# Fitting a minibinder to an ImmA/IrrE family metallo-endopeptidase

A binder at this site had to cover exposed hydrocarbon while accommodating the charges around it. The target, an ImmA/IrrE family metallo-endopeptidase from Peptostreptococcaceae, presented a helical patch of isoleucine, leucine and valine, bordered by both basic and acidic side chains.

Target sequence: MNYKTKARSKIEIEERASIIRKLFSVFYPEIEGDRFPVLNFVEHVIPRIDENFNFVVVSTNELKDCYAVTDINDNTIKVREDVYDRAVDGNERDLFTIAHELGHLLLHSNQKVELARGDSPMMIYESTEWQANTFAAALLMPADKITSEDTKFTVARKFGVSITAAELRLKKLGISNQ

Starting binder, a helical protein of 67 residues: MSKEEIKKKLKKLLKYASKYIKDFNEEQLVILAVFFARYKLGIDDEEEIEEVKKLMIKLYKEFLEKE

Structure prediction before any mutation:
């Protein structure tokens, strides 16, 4: 299903991701490092500032068609059990999936979200999926911690992301050392 | 959203978050205010966000005086 919302630039999404990283440090100033602990954030930080937020692990039978979903009307992120278990073990793809759903929760809960129709063209900056992916990348791979000397291998190691995600991030930042 | 509605929501946030953080410095209050304005209130205007920051700091001082 393709949905649209208010257009957001890459720069705006970078700023919004930065706020989330700073918010984590309000609650866990002793935790340092380049990797953003997205599971700790959704399980322990958000619930301490939003009593109506729910992070729910569900069976495969409840989410047969997708790995995770955000219900903006219920302030809830649902994650399929296998995705959650792998994310706990540090799997990069599953951690990115959770960061993507966090992007939906944070960017789309207070916005007008509409099903895209053929007679109302959608720009990429209006796409909820593009915004959520851009947010997840910015959250996990903050631009201010990436330099022109980074490669996809150094970014992947530094932030605990897949080499594919790191390569795409560097390309979008205009860094071509790979 | 009205200024009184924003004030009410910020007071509720402070009361709830104070269960987990005993003392907030100004930088932490600003981070909470910006988070709340952008993500919970849906405010995108920078001047409005600055007013939310100022209001949060003021409300926290009042919160401390009630102790």
């Amino acid at each position: 299903m393709n949905y649209k919302t208010k257009a957001r630039s890459k720069i705006e999404i970078e700023e919004r991701a930065s706020i989330i990283r700073k918010l984590f440090s309000v609650f866990y100033p002793e935790i340092e490092g380049d990797r953003f602990p997205v599971l700790n954030f959704v399980e322990h930080v958000i619930p301490r500032i939003d009593e109506n937020f729910n992070f729910v692990v569900v069976s495969t039978n409840e989410l047969k068609d997708c790995y995770a979903v955000t219900d903006i009307n219920d302030n809830t992120i649902k994650v399929r059990e296998d995705v959650y278990d792998r994310a706990v073990d540090g799997n990069e793809r599953d951690l990115f999936t959770i960061a993507h759903e966090l992007g939906h929760l944070l960017l789309h809960s207070n916005q007008k979200v509409e099903l895209a129709r053929g007679d109302s063209p959608m720009m990429i900056y209006e796409s909820t999926e593009w915004q959520a992916n851009t947010f997840a990348a910015a959250l996990l791979m903050p631009a201010d911690k990436i330099t022109s000397e980074d490669t996809k291998f150094t970014v992947a190691r530094k932030f605990g992301v897949s080499i594919t995600a790191a390569e795409l991030r560097l390309k979008k930042l205009g860094i071509s050392n790979q | 959203m009205s200024k009184e509605e924003i004030k009410k929501k910020l007071k509720k946030l402070l009361k709830y978050a104070s269960k987990y953080i005993k003392d907030f410095n100004e930088e932490q209050l600003v981070i909470l205010a910006v988070f709340f304005a952008r993500y919970k209130l849906g405010i995108d205007d920078e001047e409005e966000i600055e007013e939310v920051k100022k209001l949060m700091i003021k409300l926290y001082k009042e919160f401390l005086e009630k102790e």

All structures and binding outcomes here were computed, reflecting a model's assessment of the interface rather than any measurement. Each step mutated the running best and was compared with it.

## The hydrophobic face of helix 2

Step 1, Val34→Leu, was predicted to be tolerated. In the binder's second helix, valine and leucine both rested against target Ile19. Binder Arg38 and Tyr39 also reached Ile19, while Arg38 lost its packing with target Arg16. The extra carbon found no new partner, and the mutation was not kept.

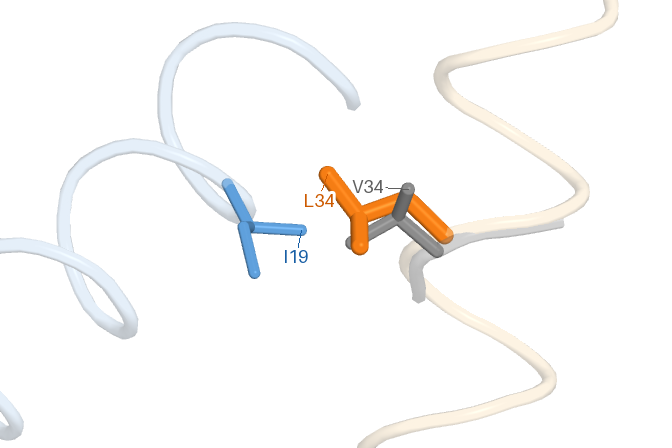
Val34→Leu beside target Ile19, with the old side chain in gray, the new one in orange and target residues in blue. These views use one predicted model apiece and draw its polar contacts as dashes; the text counts only contacts that most of the models share.

In step 2, Leu32→Tyr was neither favored nor disfavored by the calculation. The leucine had only grazed target Leu23 and Ile49, whereas the larger ring settled against Ile49. Elsewhere, binder Phe24 replaced Ile21 against target Val26 and Phe27, and binder Leu13 left Ile49. Gains and losses may have cancelled, and Leu32 stayed.

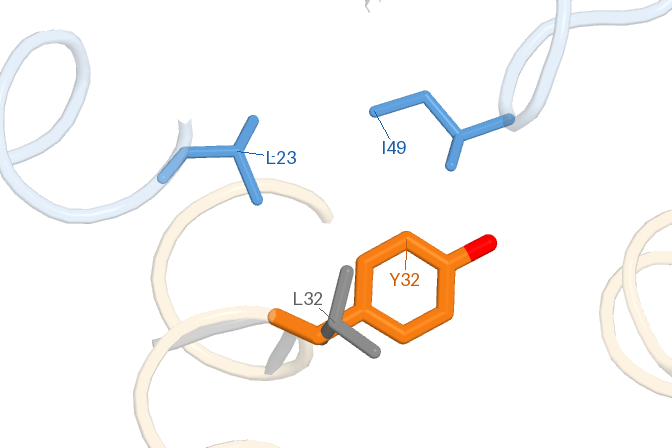
Leu32→Tyr with target Leu23 and Ile49.

Step 3 combined Tyr20→His + Phe35→Leu and was predicted to impair binding severely. Tyr20, in the binder's first helix, had lain against target Arg48, while Phe35 had spanned target Ile20, Leu23, Ile49 and Leu106. No reliable pose emerged for the variant. Shrinking both aromatic side chains plausibly removed too much packing, though their separate costs were unknown.

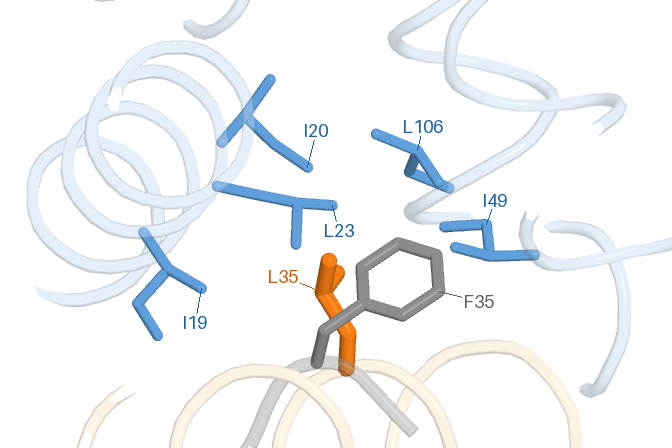
Phe35→Leu with target Ile19, Ile20, Leu23, Ile49 and Leu106.

## The surroundings of target Ile49 and Asp50

Lys40→Glu + Leu41→Asn, in step 4, was strongly disfavored by the calculation. Near the end of helix 2, binder Lys40 had formed a salt bridge with target Asp50, and its backbone had hydrogen-bonded to target Asn110, which Leu41 only brushed. The variant could not be placed with confidence. Putting one carboxylate opposite another was a likely liability, but the asparagine may also have contributed.

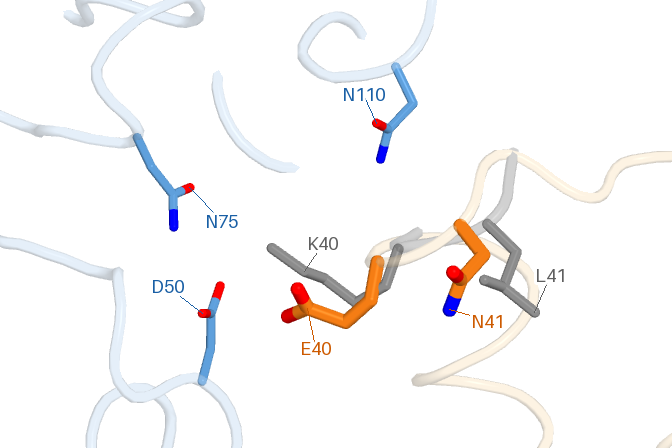
Lys40→Glu + Leu41→Asn with target Asp50, Asn75 and Asn110.

Step 5, Ala17→Asp + Gln28→Val, was predicted to be very damaging. Binder position 17, in helix 1, remained in marginal contact with target Arg48 and Ile49, and position 28, in helix 2, still met target Val26. Binder Lys40 even added packing with target Asp50. These contacts did not explain the loss. A partly buried charge or valine's weaker helix preference might have, but neither was tested alone.

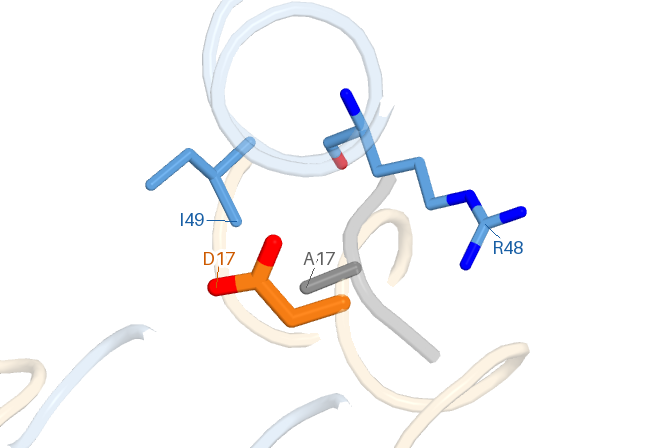
Ala17→Asp near target Arg48 and Ile49.

## Along helix 2, from target Val26 to Leu106

In step 6, Ile31→Leu + Tyr39→Lys was predicted to impair binding greatly. Binder Ile31 had nestled among target Lys22, Leu23 and Val26. Binder Tyr39 had covered target Arg16, Ile20 and Leu106, with hydrogen bonds from its side chain to the Arg16 backbone and from its own backbone to target Asn110. The variant's pose was too uncertain to show which mutation mattered.

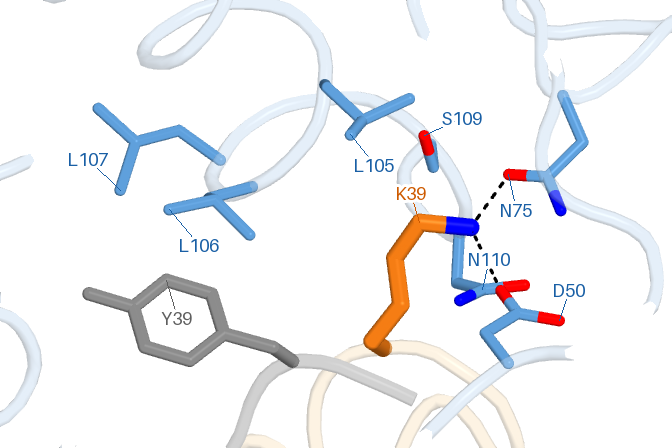
Tyr39→Lys with target Asp50, Asn75, Leu105, Leu106, Leu107, Ser109 and Asn110.

Tyr39→Arg alone, in step 7, was predicted to be tolerated. The pose shifted, and the arginine found different target partners: a salt bridge with Asp50, hydrogen bonds to Asn75, Ser109 and the Leu105 backbone, and packing against Leu105. Binder Leu32 and Phe35 gained contacts while Leu13 and Tyr16 lost some. A positive charge was thus acceptable at position 39, apparently through a different fit, but it was not carried forward.

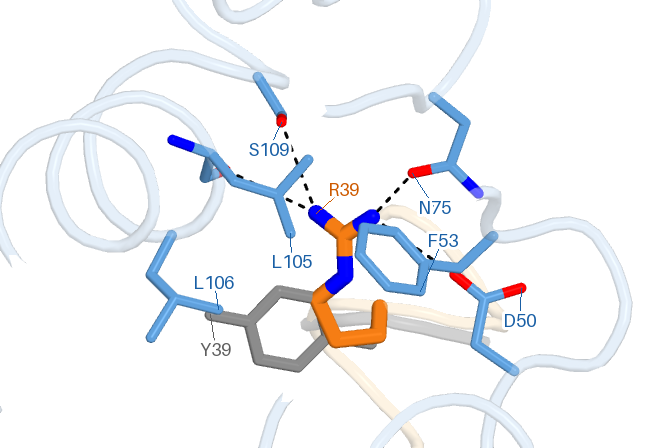
Tyr39→Arg, with the old binder laid onto the new pose, among target Asp50, Phe53, Asn75, Leu105, Leu106 and Ser109.

Step 8, Ile31→Val, left predicted binding about the same. Although one carbon shorter, valine still reached target Lys22, Leu23 and Val26, suggesting that a compact branched side chain sufficed. Farther along the helix, the backbone of binder Lys40 lost its hydrogen bond to target Asn110. The starting design remained the running best.

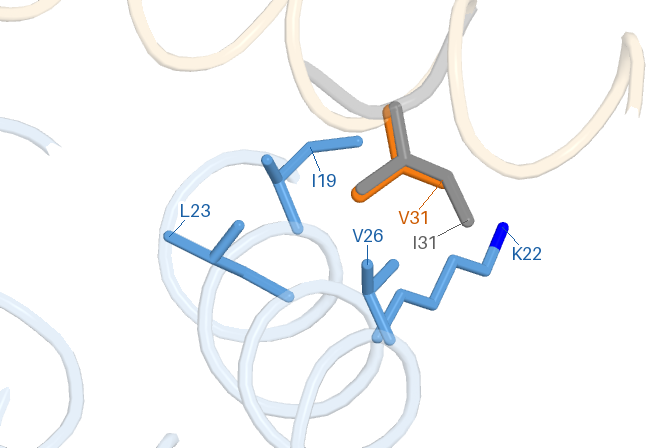
Ile31→Val against target Ile19, Lys22, Leu23 and Val26.

## The loop after helix 2 and the target's basic cluster

Step 9, Asp44→Thr, was predicted to be damaging. The aspartate in this binder loop had formed salt bridges with target Lys6 and Arg16, despite lying near the like charge of target Glu12. Neutral threonine kept only a faint contact with Lys6. The lost attraction apparently outweighed any relief from repulsion, so Asp44 stayed.

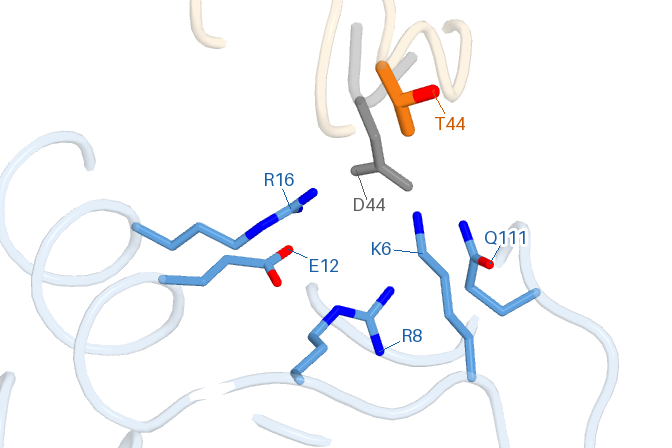
Asp44→Thr near target Lys6, Arg8, Glu12, Arg16 and Gln111.

Phe35→Tyr + Asp44→Glu, in step 10, was predicted to improve binding and became the running best. Binder Tyr35 retained target Ile20, Leu23 and Ile49 but lost Leu106. Glutamate, a methylene longer than aspartate, kept both salt bridges, added another with target Arg8 and hydrogen-bonded to target Gln111, though Glu12 remained close. Longer reach into the basic cluster offered a plausible explanation, but the credit could not be divided between the mutations.

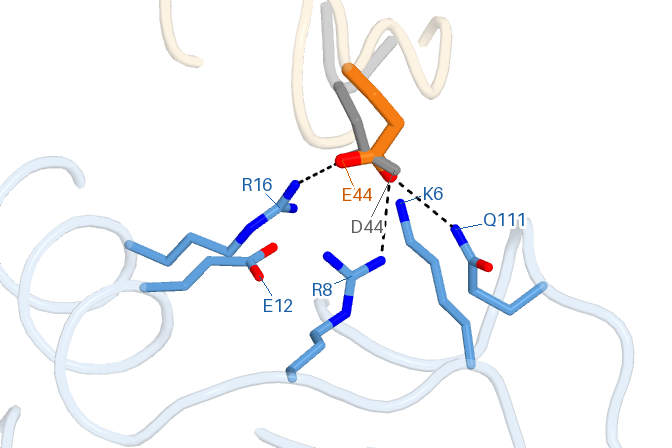
Asp44→Glu near target Lys6, Arg8, Glu12, Arg16 and Gln111.

## Helix 1 at target Ile49

Step 11, Leu13→Phe, was predicted to be tolerated. The ring leaned on target Ile49 just as leucine had. Binder Tyr16 picked up a contact with target Asp50, and binder Phe24 one with target Val26, without a clear benefit. Either hydrophobic side chain seemed adequate, and Leu13 was retained.

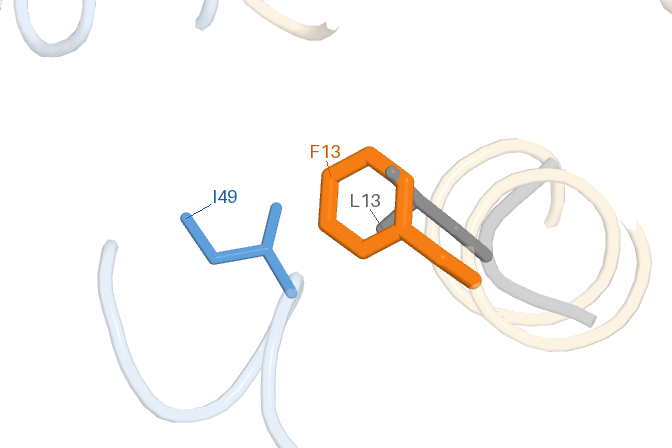
Leu13→Phe against target Ile49.

## Helix 2 around target Arg16 and Ile19

In step 12, Tyr39→Phe was predicted to be advantageous and was carried forward. Removing the hydroxyl gave up the hydrogen bond to the target Arg16 backbone. The binder's backbone bond from this position to target Asn110 also disappeared, as did the bond between binder Glu44 and target Gln111. However, the ring kept target Arg16, Ile20 and Leu106 and added Ile19, which binder Arg38 also reached.

A buried hydroxyl must repay the cost of leaving water, and in this pose a fully nonpolar ring may have been the better bargain. The arginine of step 7 had met a different, more polar set of partners.

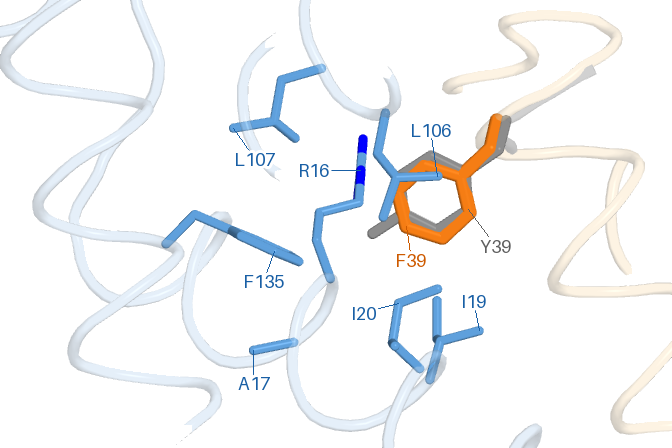
Tyr39→Phe among target Arg16, Ala17, Ile19, Ile20, Leu106, Leu107 and Phe135.

Step 13, Tyr35→Ser + Arg38→His, was disfavored by the calculation. Serine kept target Leu23 but lost Ile20 and Ile49. Binder Arg38 had by then formed a salt bridge with target Glu15 and packed against target Arg16 and Ile19, of which histidine retained only Arg16. Binder Phe39 also lost Ile19. Thinner coverage of the hydrophobic patch was a likely cost, although the mutations were not separated. Both were dropped.

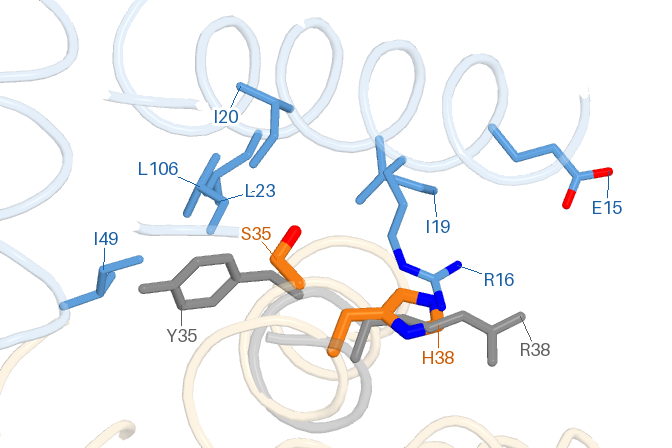
Tyr35→Ser + Arg38→His with target Glu15, Arg16, Ile19, Ile20, Leu23, Ile49 and Leu106.

## Helix 3 and the rim of the interface

Glu65→Ala, in step 14, was predicted to be neutral. Neither side chain, in the binder's third helix, made lasting contact with the target, so removing the charge probably had little to affect. The running best was unchanged.

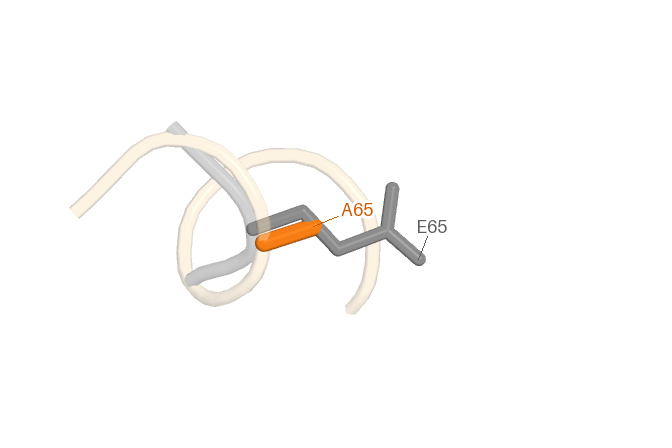
Glu65→Ala, with no target residue near enough to be drawn.

Step 15, Arg38→Ile, was predicted to be tolerated. Isoleucine still met target Arg16 but gave up the salt bridge to target Glu15 and the packing with Ile19. It also removed a positive charge beside Arg16, which may have offset those losses. Arg38 stayed, but its dispensability hinted that the serine had been the costlier mutation in step 13.

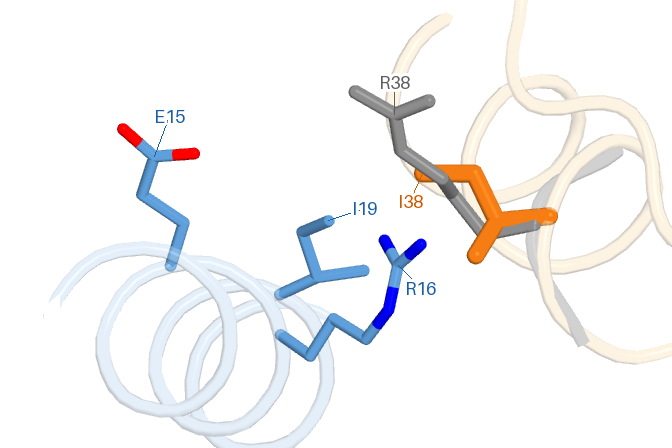
Arg38→Ile near target Glu15, Arg16 and Ile19.

In step 16, Ile21→Val made little difference to predicted binding. In the loop after the binder's first helix, isoleucine had touched target Val26 and Phe27, while valine reached only Phe27. That contact with Val26 appeared to matter little, and the mutation was not adopted.

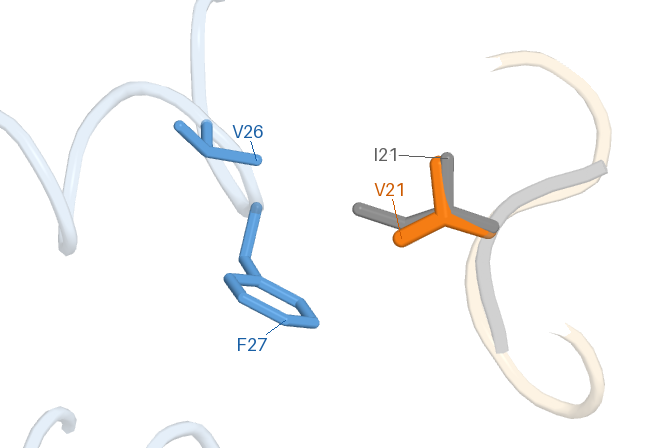
Ile21→Val beside target Val26 and Phe27.

## What the target wants from a binder

The best design carried Phe35→Tyr + Tyr39→Phe + Asp44→Glu. It was predicted to bind far better than the start, with a confidently modelled interface.

Final binder: MSKEEIKKKLKKLLKYASKYIKDFNEEQLVILAVYFARFKLGIEDEEEIEEVKKLMIKLYKEFLEKE

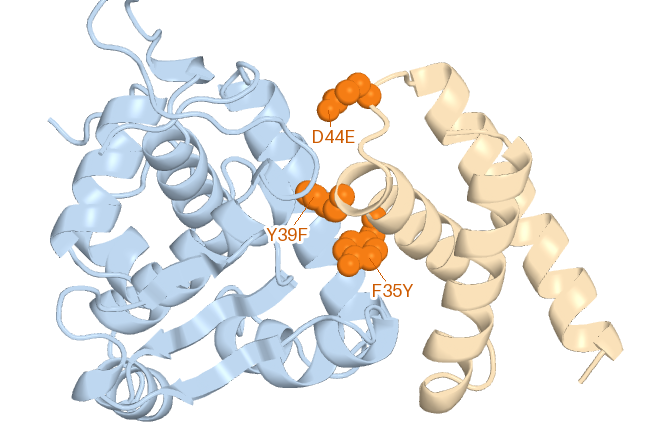
The final complex, with the target in pale blue, the binder in pale orange and the side chains that differ from the start as orange spheres.

The predictions favored aromatic rings at binder positions 35 and 39, covering target Ile19, Ile20, Leu23, Ile49 and Leu106. At 39, phenylalanine was preferred to tyrosine despite making fewer hydrogen bonds. They also favored an acid at binder position 44 facing target Lys6, Arg8 and Arg16, with glutamate reaching all three.

Around this core, the best design kept binder Lys40 paired with target Asp50, and binder Tyr16 and Tyr20 against target Arg48. Binder positions 13, 21, 31, 32 and 34 accepted other hydrophobic or aromatic side chains without predicted gain, and the charges at 38 and 65 appeared dispensable.

The clearest change to avoid was removing the binder's charge at 44. The disfavored pairs also cautioned, less certainly, against shrinking the ring at 35, placing an acid at 17 or 40, or using lysine at 39.